Mutating a nanobody against a SnoaL-like protein from Geodermatophilus

A glutamate stood out on one helix of the target, a charged residue beside a largely hydrophobic patch. The target was a SnoaL-like domain-containing protein from Geodermatophilus, and the binder was a nanobody. Every structure and binding effect described here was predicted by computation, and none was measured.

Target sequence: MASGLALQDIHPAVERTVDDGDVEGFVALYTADACLVGPDGATVVGAEAIREAMTPLFALRGRMTVTTRHVVEVGDLALMSSEWSYTAGDVRLSGITSEVVQRQPDGGWLYVIDHPYAAPASGATAPEAQAPATAGA

Starting nanobody: QVQLVETGGGLVQPGGSLRLSCTASGFISPGKFMTWYRQAPGKQRELVAVISLFFGITNYTDSVRGRFTISRDNTKNMVYLQMNSLKPEDTAVYYCNVQGDGSWGQGTQVTVSS

This is the structural model for those sequences.
């Protein structure tokens, strides 16, 4: 496979890294100073902070579905949106994203802003459920 | 350092319920998670429940699973512990903490007795 991800490969890579439990592969989809936006609008900035925020999700070893809604590419920037869902036992999370990705010098694309909670997903909400016993601390 | 204040403890009969609150006095990154611990007299402090602030993903020690529910309200800097079906062995001082923070507040006393 070629290095650097094409735009159409970003959402499949999100799915794959979550399904594989590959938090480092997930974090590698972001630029070093990228911003991940939480459900209340507060932000997590940078690779280490994003890894920390995502670790509880990856610890559950759940499955993610990401369906692209639209992609708008202008020069080195793209605005994307997807509908995503995540399940792990009784844990069910979902949302509709607003995403900014940027073309890198190698021609691949990385997230600079990722807002997974821009809108609620169509349909259902799921109750929260337990994380694995090794979830933290 | 963030200051944390626990409230909502009290005396309750077995089978009863209490709701604990943890209020934070400063910014906590949504990438962190918050925990409830408890300490009974003469025992070590033990983990009770944890919640990731970003996703709201929770976990519990086995002895409280199904009876206690941790939740959060990031807009109020608050974390809650709803304790149902309380048992005498739940008697302890309950503390909240941010993962990676070594500071502890005074806690809130929960006493379950007939």
């Amino acid at each position: 496979m070629a290095s650097g991800l094409a735009l159409q490969d970003i959402h499949p890579a999100v799915e794959r890294t979550v399904d594989d439990g590959d938090v480092e592969g997930f974090v590698a989809l972001y630029t070093a100073d990228a911003c991940l936006v939480g459900p209340d609008g507060a932000t997590v900035v940078g690779a280490e902070a994003i890894r920390e925020a995502m670790t509880p999700l990856f610890a559950l070893r759940g499955r993610m579905t990401v369906t692209t809604r639209h992609v708008v590419e202008v020069g080195d920037l793209a605005l994307m949106s997807s509908e995503w869902s995540y399940t792990a036992g009784d844990v069910r999370l979902s949302g509709i994203t607003s995403e900014v990705v940027q073309r890198q010098p190698d021609g691949g694309w990385l997230y600079v802003i990722d807002h997974p909670y821009a809108a609620p997903a169509s349909g259902a909400t799921a109750p929260e459920a337990q994380a694995p016993a090794t979830a933290g601390a | 350092q963030v200051q944390l204040v626990e409230t909502g403890g009290g005396l309750v009969q077995p089978g009863g319920s209490l709701r604990l609150s943890c209020t934070a006095s400063g910014f906590i990154s949504p990438g962190k998670f918050m925990t409830w611990y408890r300490q009974a007299p003469g025992k070590q402090r033990e983990l009770v429940a944890v919640i990731s602030l970003f996703f709201g993903i929770t976990n519990y020690t086995d002895s409280v699973r199904g009876r206690f529910t941790i939740s959060r309200d990031n807009t109020k800097n608050m974390v809650y512990l709803q304790m149902n079906s309380l048992k005498p062995e739940d008697t302890a001082v309950y503390y909240c903490n941010v993962q990676g923070d070594g500071s502890w507040g005074q806690g809130t006393q929960v006493t379950v007795s007939s």

Residues were numbered sequentially along each chain, without an antibody numbering scheme. The glutamate, target Glu52, formed a salt bridge with Lys32 in the binder's CDR1, while nearby Pro30 rested on target strand residues Ala42, Thr43 and Val44. In CDR2, Phe54 lay against target Leu36, Val37, Gly38, Val44, Ala53, Pro116 and Tyr117, and Phe55 against target Met54, Leu57 and Leu93. Binder Ser52 and Ile57 both met target Pro56. Framework residues Asn74 and Thr75 touched target Asp40, with Asn74 making a hydrogen bond. Each trial began from the best design so far, called the current lead.

Trial 1 made G31S in CDR1, where the glycine only grazed target Val44, Glu52 and Ala53. The mutation was predicted to strengthen binding and was carried forward. Serine settled against those residues and hydrogen-bonded to Glu52, while the binder shifted and its Asn74 lost packing with target Asp40. A small polar side chain probably filled space that glycine had left empty and gave the carboxylate a partner.

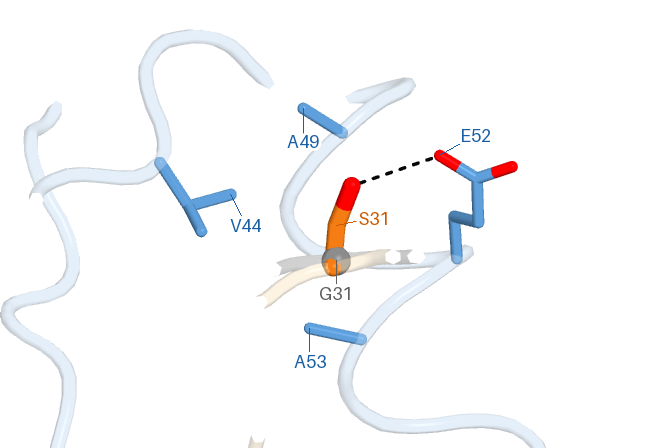
G31S, with the old residue in gray, the new one in orange, and target Val44, Ala49, Glu52 and Ala53 in blue. In every panel, a dashed line is a polar contact in that particular model; only those that persist from model to model count as bonds in the text.

Trial 2 made I57L in CDR2, where the isoleucine contacted target Pro56, Leu57, Leu60 and Leu93. The computed effect was unfavorable for binding, and the current lead stood. In a shifted pose, the new leucine kept target Leu57 and Leu60 and reached Val91, but lost Pro56 and Leu93. Binder Phe54 also left target Pro116. Since the two side chains are isomers, the difference probably lay in where they branch.

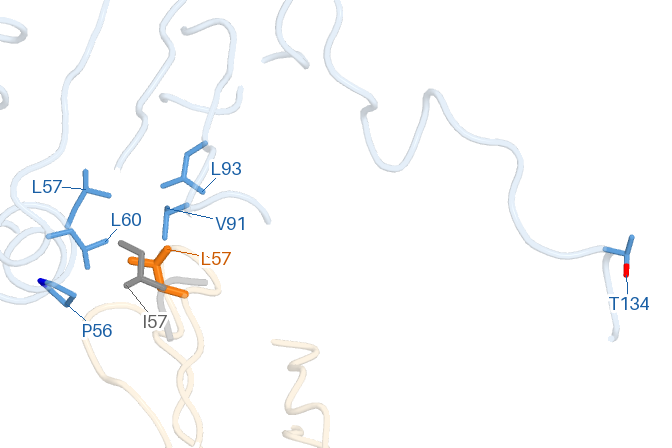
I57L, with target Pro56, Leu57, Leu60, Val91 and Leu93.

Trial 3 made Q99E in CDR3, whose glutamine brushed target Glu52. The predicted verdict was neutral for binding, and the mutation was not kept. The pose moved, and the new glutamate had no lasting contact with the target. Staying apart may have spared the two negative charges much repulsion.

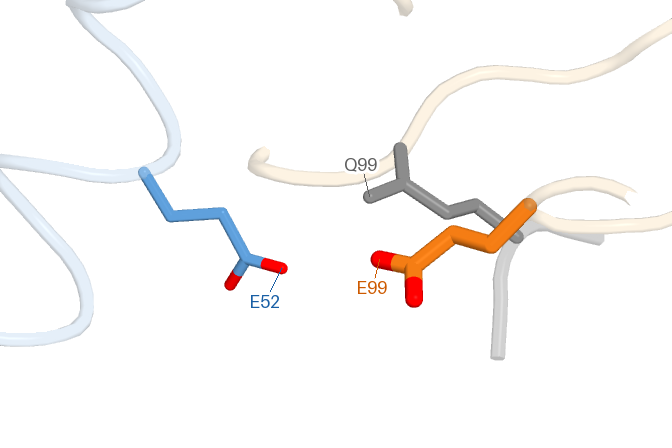
Q99E, with target Glu52.

Trial 4 made F54M+F55I in CDR2. Phe54 had spanned the target from the Leu36 strand to Ala53 and Tyr117, and Phe55 had met target Met54, Leu57 and Leu93. The pair was predicted to weaken binding greatly and was discarded. The variant could not be placed reliably on the target. Both replacements were hydrophobic, which suggested that ring shape mattered, although this trial could not apportion the loss.

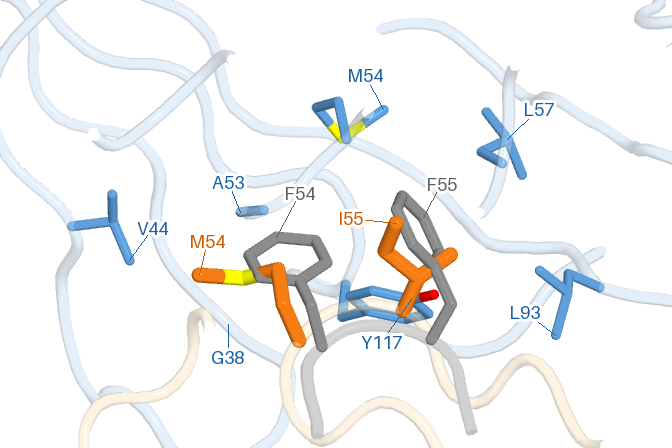
F54M+F55I, with target Val44, Ala53, Met54, Leu57, Leu93 and Tyr117.

Trial 5 made F55Y, adding a hydroxyl to the ring that lay against target Met54, Leu57 and Leu93. The modelled effect was strongly unfavorable for binding, so phenylalanine stayed. Tyrosine touched target Met54 and Tyr117 but neither leucine. The binder moved: its Asn74 gained a hydrogen bond to target Asp40, while its Ser31, Phe54 and Ile57 lost target Val44, Pro116 and Leu93, respectively. The hydroxyl probably made the side chain too long or too polar for this patch.

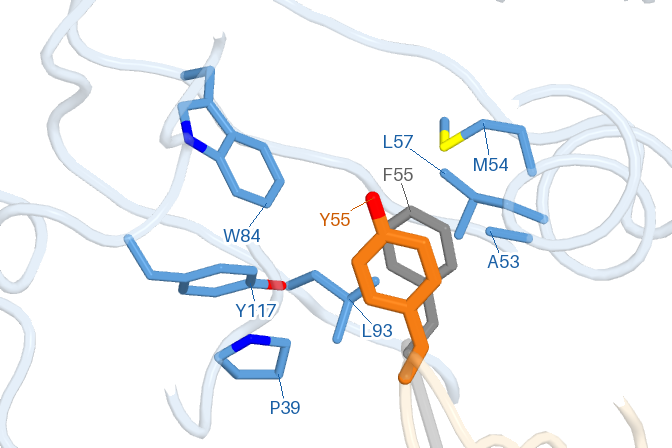
F55Y, with target Met54, Leu57, Trp84, Leu93 and Tyr117.

Trial 6 made K32I in CDR1, replacing the lysine that lay along target Glu52 and paired with its charge. The prediction was severely destabilizing for binding, and lysine was retained. No dependable bound arrangement emerged. Isoleucine is shorter and uncharged, so loss of the salt bridge was the likely cause.

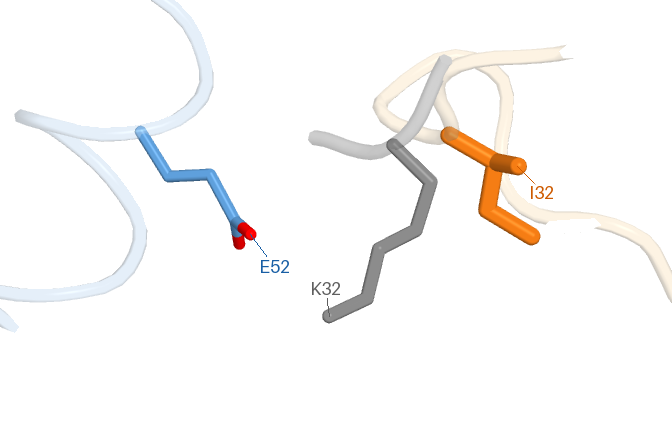
K32I laid onto the earlier design's pose, with target Glu52.

Trial 7 made S31P+F55N. Binder Ser31 had touched target Val44 and Ala53 and hydrogen-bonded to Glu52, while Phe55 had covered target Met54, Leu57 and Leu93. The combination was expected to weaken binding sharply and was dropped. Its position on the target was uncertain. Proline cannot donate a hydrogen bond, and asparagine is a poor match for leucines, so either mutation or both could have been responsible.

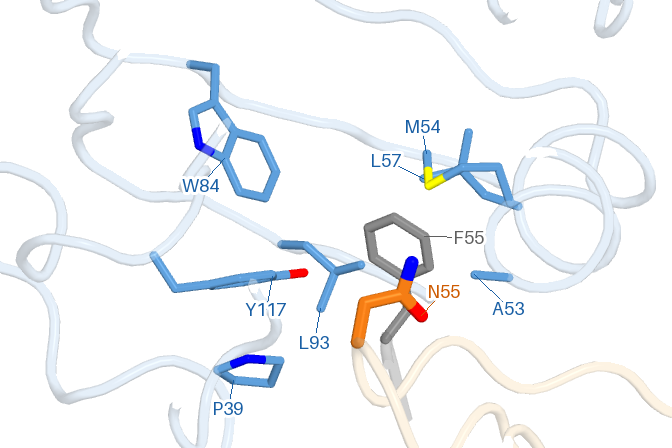
F55N, with target Met54, Leu57, Trp84, Leu93 and Tyr117.

Trial 8 made L53Y in CDR2, where the leucine had only glancing contact with target Pro39. The computed effect was highly unfavorable for binding, and the current lead was unchanged. There was no trustworthy pose, and so faint an original contact did not explain the loss. The larger ring may have crowded the interface or disturbed the loop carrying Phe54 and Phe55.

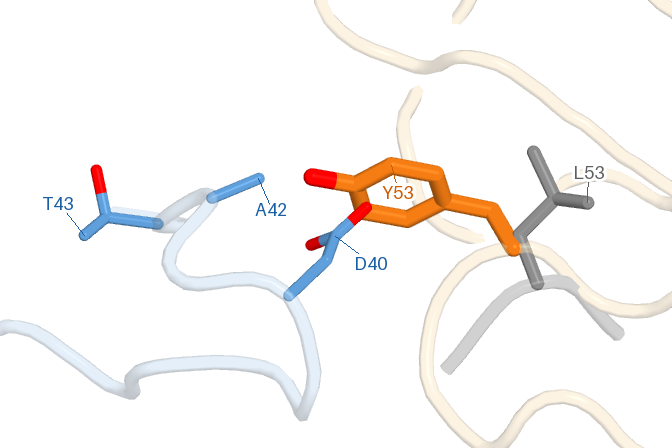
L53Y, with target Asp40, Ala42 and Thr43.

Trial 9 made G102D in CDR3, at a glycine with no persistent target contact. The predicted verdict was stabilizing for binding, and the current lead became G31S+G102D. The aspartate had no persistent contact either, but the pose shifted and binder Gln99 gained a hydrogen bond to target Glu52. The benefit was probably indirect, perhaps because replacing a flexible glycine changed the loop's preferred shape.

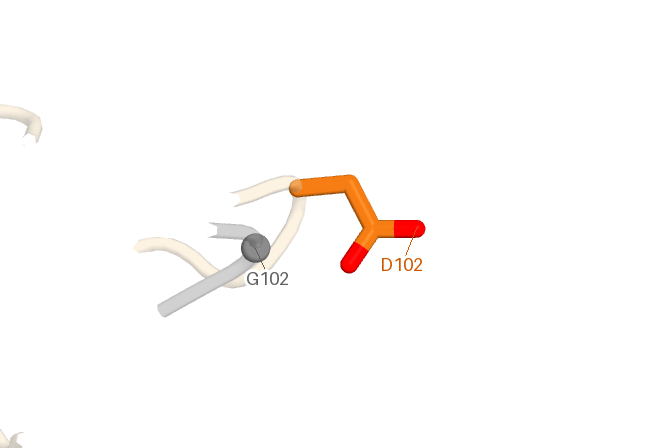
G102D, with no target residue near enough to be drawn.

Trial 10 made F55L, again changing the binder's contact with target Met54, Leu57 and Leu93. It was predicted to weaken binding greatly and was not adopted. Leucine held Met54 and Leu57 but missed Leu93. As the binder moved, its Ser31 lost target Val44 and its Phe54 lost target Pro116 and Tyr117, although Asn74 gained a hydrogen bond to target Asp40. Leucine apparently had suitable chemistry but too little reach.

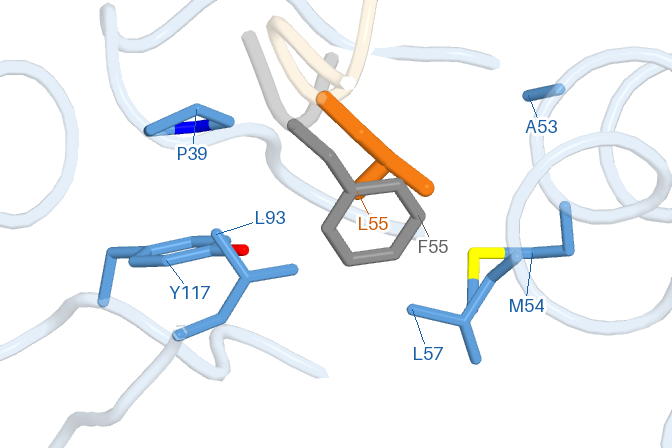
F55L, with target Met54, Leu57, Leu93 and Tyr117.

Trial 11 made G56N in CDR2, where the glycine lightly touched target Ala129. The modelled effect was unfavorable for binding, so glycine remained. Asparagine found no steady partner, and the pose shifted. Contacts explained little here. Glycine adopts backbone angles that are costly for most residues, and the turn between binder Phe55 and Ile57 may have relied on that freedom.

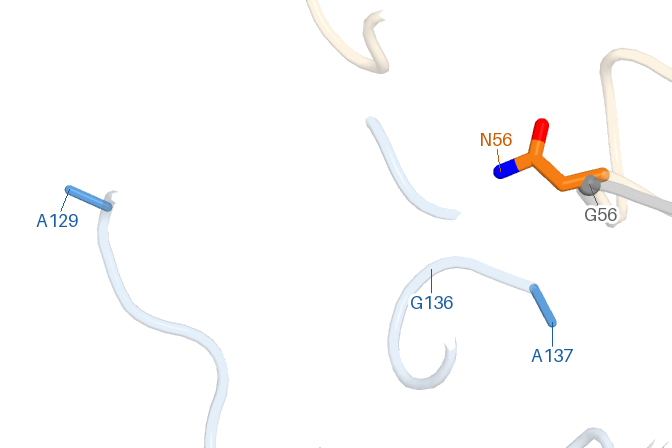
G56N, with target Ala129, Gly136 and Ala137.

Trial 12 made D101S in CDR3, at an aspartate that did not consistently reach the target. The prediction was neutral for binding, and the current lead stayed as it was. Serine also made no sustained contact, which suggested that this charge contributed little to the interface.

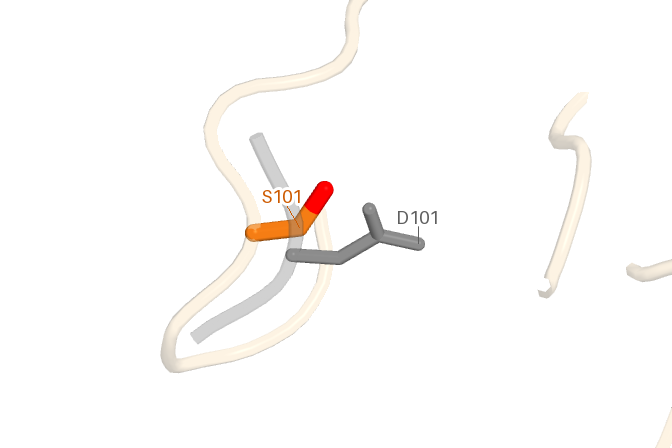
D101S, with no target residue close enough to appear.

Trial 13 made I57L on the current lead, which now included G102D. Here the isoleucine contacted target Pro56, Leu57, Leu60 and Ala131. The mutation was predicted to weaken binding severely and was set aside. The new leucine traded Ala131 for Leu93, and the pose changed. Binder Phe55 gained target Tyr117, but Phe54 lost both Tyr117 and Pro116, and binder Gln99 lost its hydrogen bond to target Glu52. Both I57L trials drew Phe54 off Pro116, so the cost may have come from displacing neighbors.

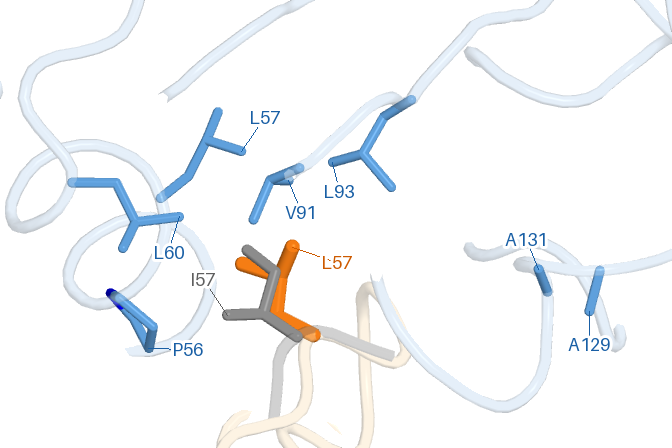
I57L, with target Pro56, Leu57, Leu60, Leu93 and Ala131.

Trial 14 made S31G, reverting the serine that sat against target Val44, Glu52 and Ala53. The computed effect was unfavorable for binding, and serine was kept. Glycine merely skimmed those residues, and the hydrogen bond to Glu52 disappeared. With the pose otherwise unchanged, this supported a direct contribution from the serine.

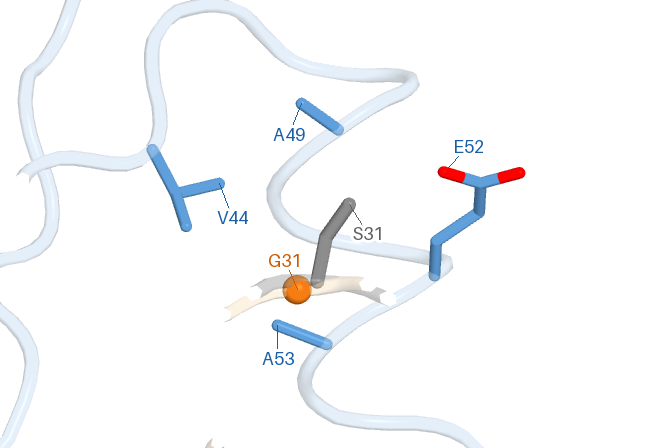
S31G, with target Val44, Ala49, Glu52 and Ala53.

Trial 15 made F55M, putting a flexible chain in place of the ring on target Met54, Leu57 and Leu93. The predicted verdict was strongly destabilizing for binding, and the mutation was rejected. Methionine made only faint contacts across the patch. The binder shifted, with the same losses at Ser31 and Phe54 and the same gain at Asn74 as in F55L. A rigid, flat ring probably helped seat the neighboring residues too.

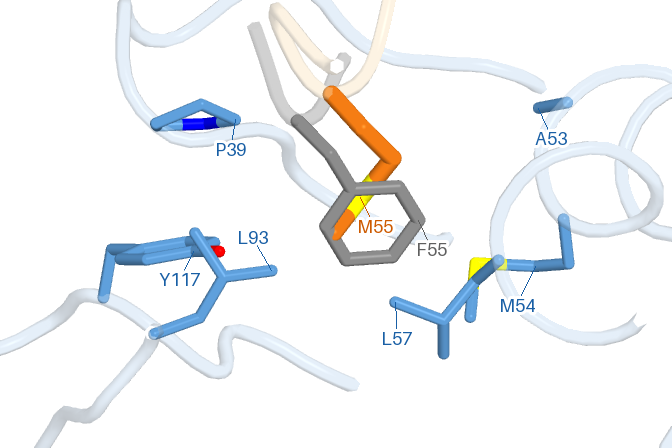
F55M, with target Pro39, Ala53, Met54, Leu57, Leu93 and Tyr117.

Trial 16 made F33S+T58D. Phe33 in CDR1 had no stable target contact, and Thr58 in CDR2 shared a backbone-to-backbone hydrogen bond with target Ala131. The pair was predicted to strengthen binding, and both mutations joined the current lead. In the shifted pose, Ser33 just reached target Pro56, Asp58 had no regular partner, and binder Gln99 lost its hydrogen bond to target Glu52. These contacts did not explain the gain, and neither mutation was tested alone.

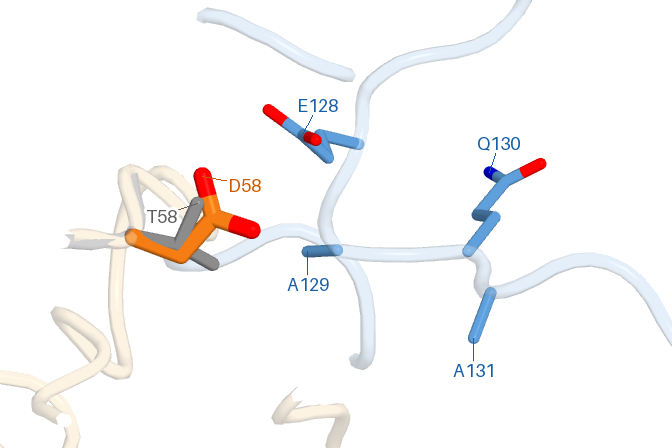
T58D, with target Glu128, Ala129, Gln130 and Ala131.

Trial 17 made P30V in CDR1, where the proline rested on target Ala42, Thr43 and Val44. The modelled effect was neutral for binding, and proline stayed. The pose shifted, and valine kept only Ala42. The other strand contacts apparently added little, or the movement made up for them.

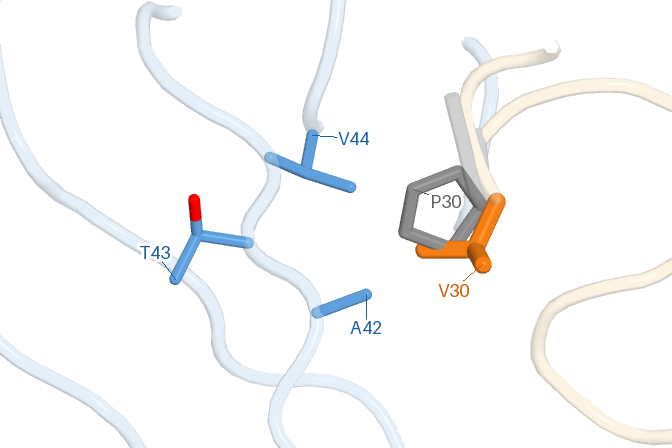
P30V, with target Ala42, Thr43 and Val44.

Trial 18 made F55E, at the ring contacting target Met54, Leu57 and Leu93. The prediction was heavily destabilizing for binding, and the current lead was retained. No reliable placement was found. Burying a carboxylate among nonpolar side chains strips away its water without supplying a partner, which probably compounded the loss of the ring.

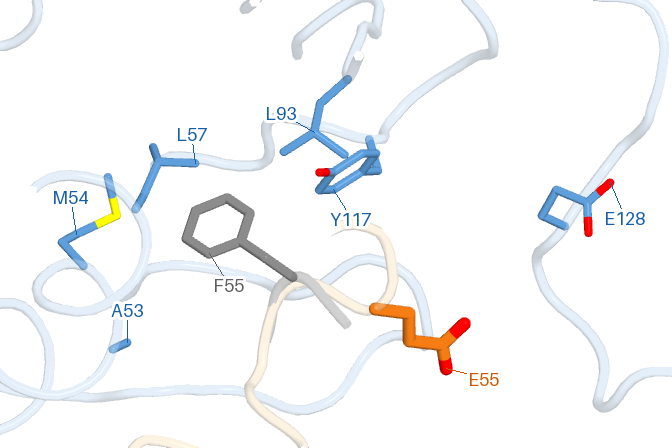
F55E, with target Met54, Leu57, Leu93, Tyr117 and Glu128.

The best design overall carried G31S+F33S+T58D+G102D. It was predicted to bind far better than the starting nanobody, and its interface was modelled with confidence.

Final sequence: QVQLVETGGGLVQPGGSLRLSCTASGFISPSKSMTWYRQAPGKQRELVAVISLFFGIDNYTDSVRGRFTISRDNTKNMVYLQMNSLKPEDTAVYYCNVQGDDSWGQGTQVTVSS

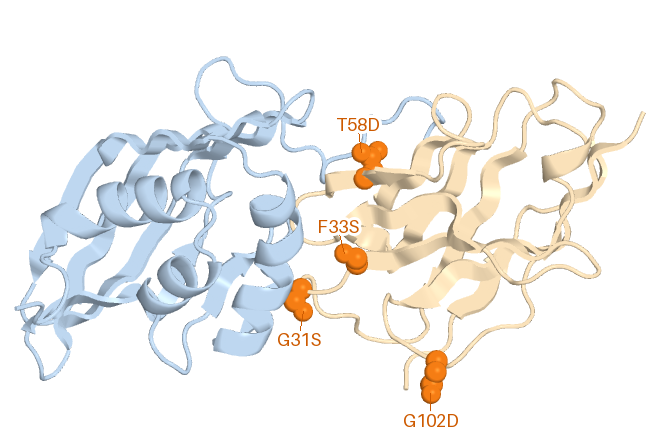
The final complex, with the target in pale blue, the binder in pale orange and the side chains that differ from the start as orange spheres.

For this target, the predictions favored a closely fitted hydrophobic CDR2. Binder position 55 needed phenylalanine against target Met54, Leu57 and Leu93, since tyrosine, leucine, methionine and glutamate each fared far worse. Position 57 favored isoleucine over leucine against target Pro56, Leu57, Leu60 and Leu93. Binder Phe54 covered a broad surface reaching target Pro116 and Tyr117, and several poorer designs lost part of that contact, although Phe54 was never mutated alone.

Beside this patch, the predictions favored polar partners for target Glu52: a small hydrogen-bonding serine at binder position 31, which finally also touched target Ala49, and a positively charged lysine at 32. Binder Ser52 on target Pro56 and Asn74 on target Asp40 were present but untested. Binder positions 30, 99 and 101 tolerated the mutations tried, while Asp102 and the Ser33 and Asp58 pair helped with little direct contact. The predictions argued against reshaping or adding polarity to the hydrophobic center, removing the salt bridge, putting tyrosine at binder position 53, or replacing binder Gly56 with asparagine.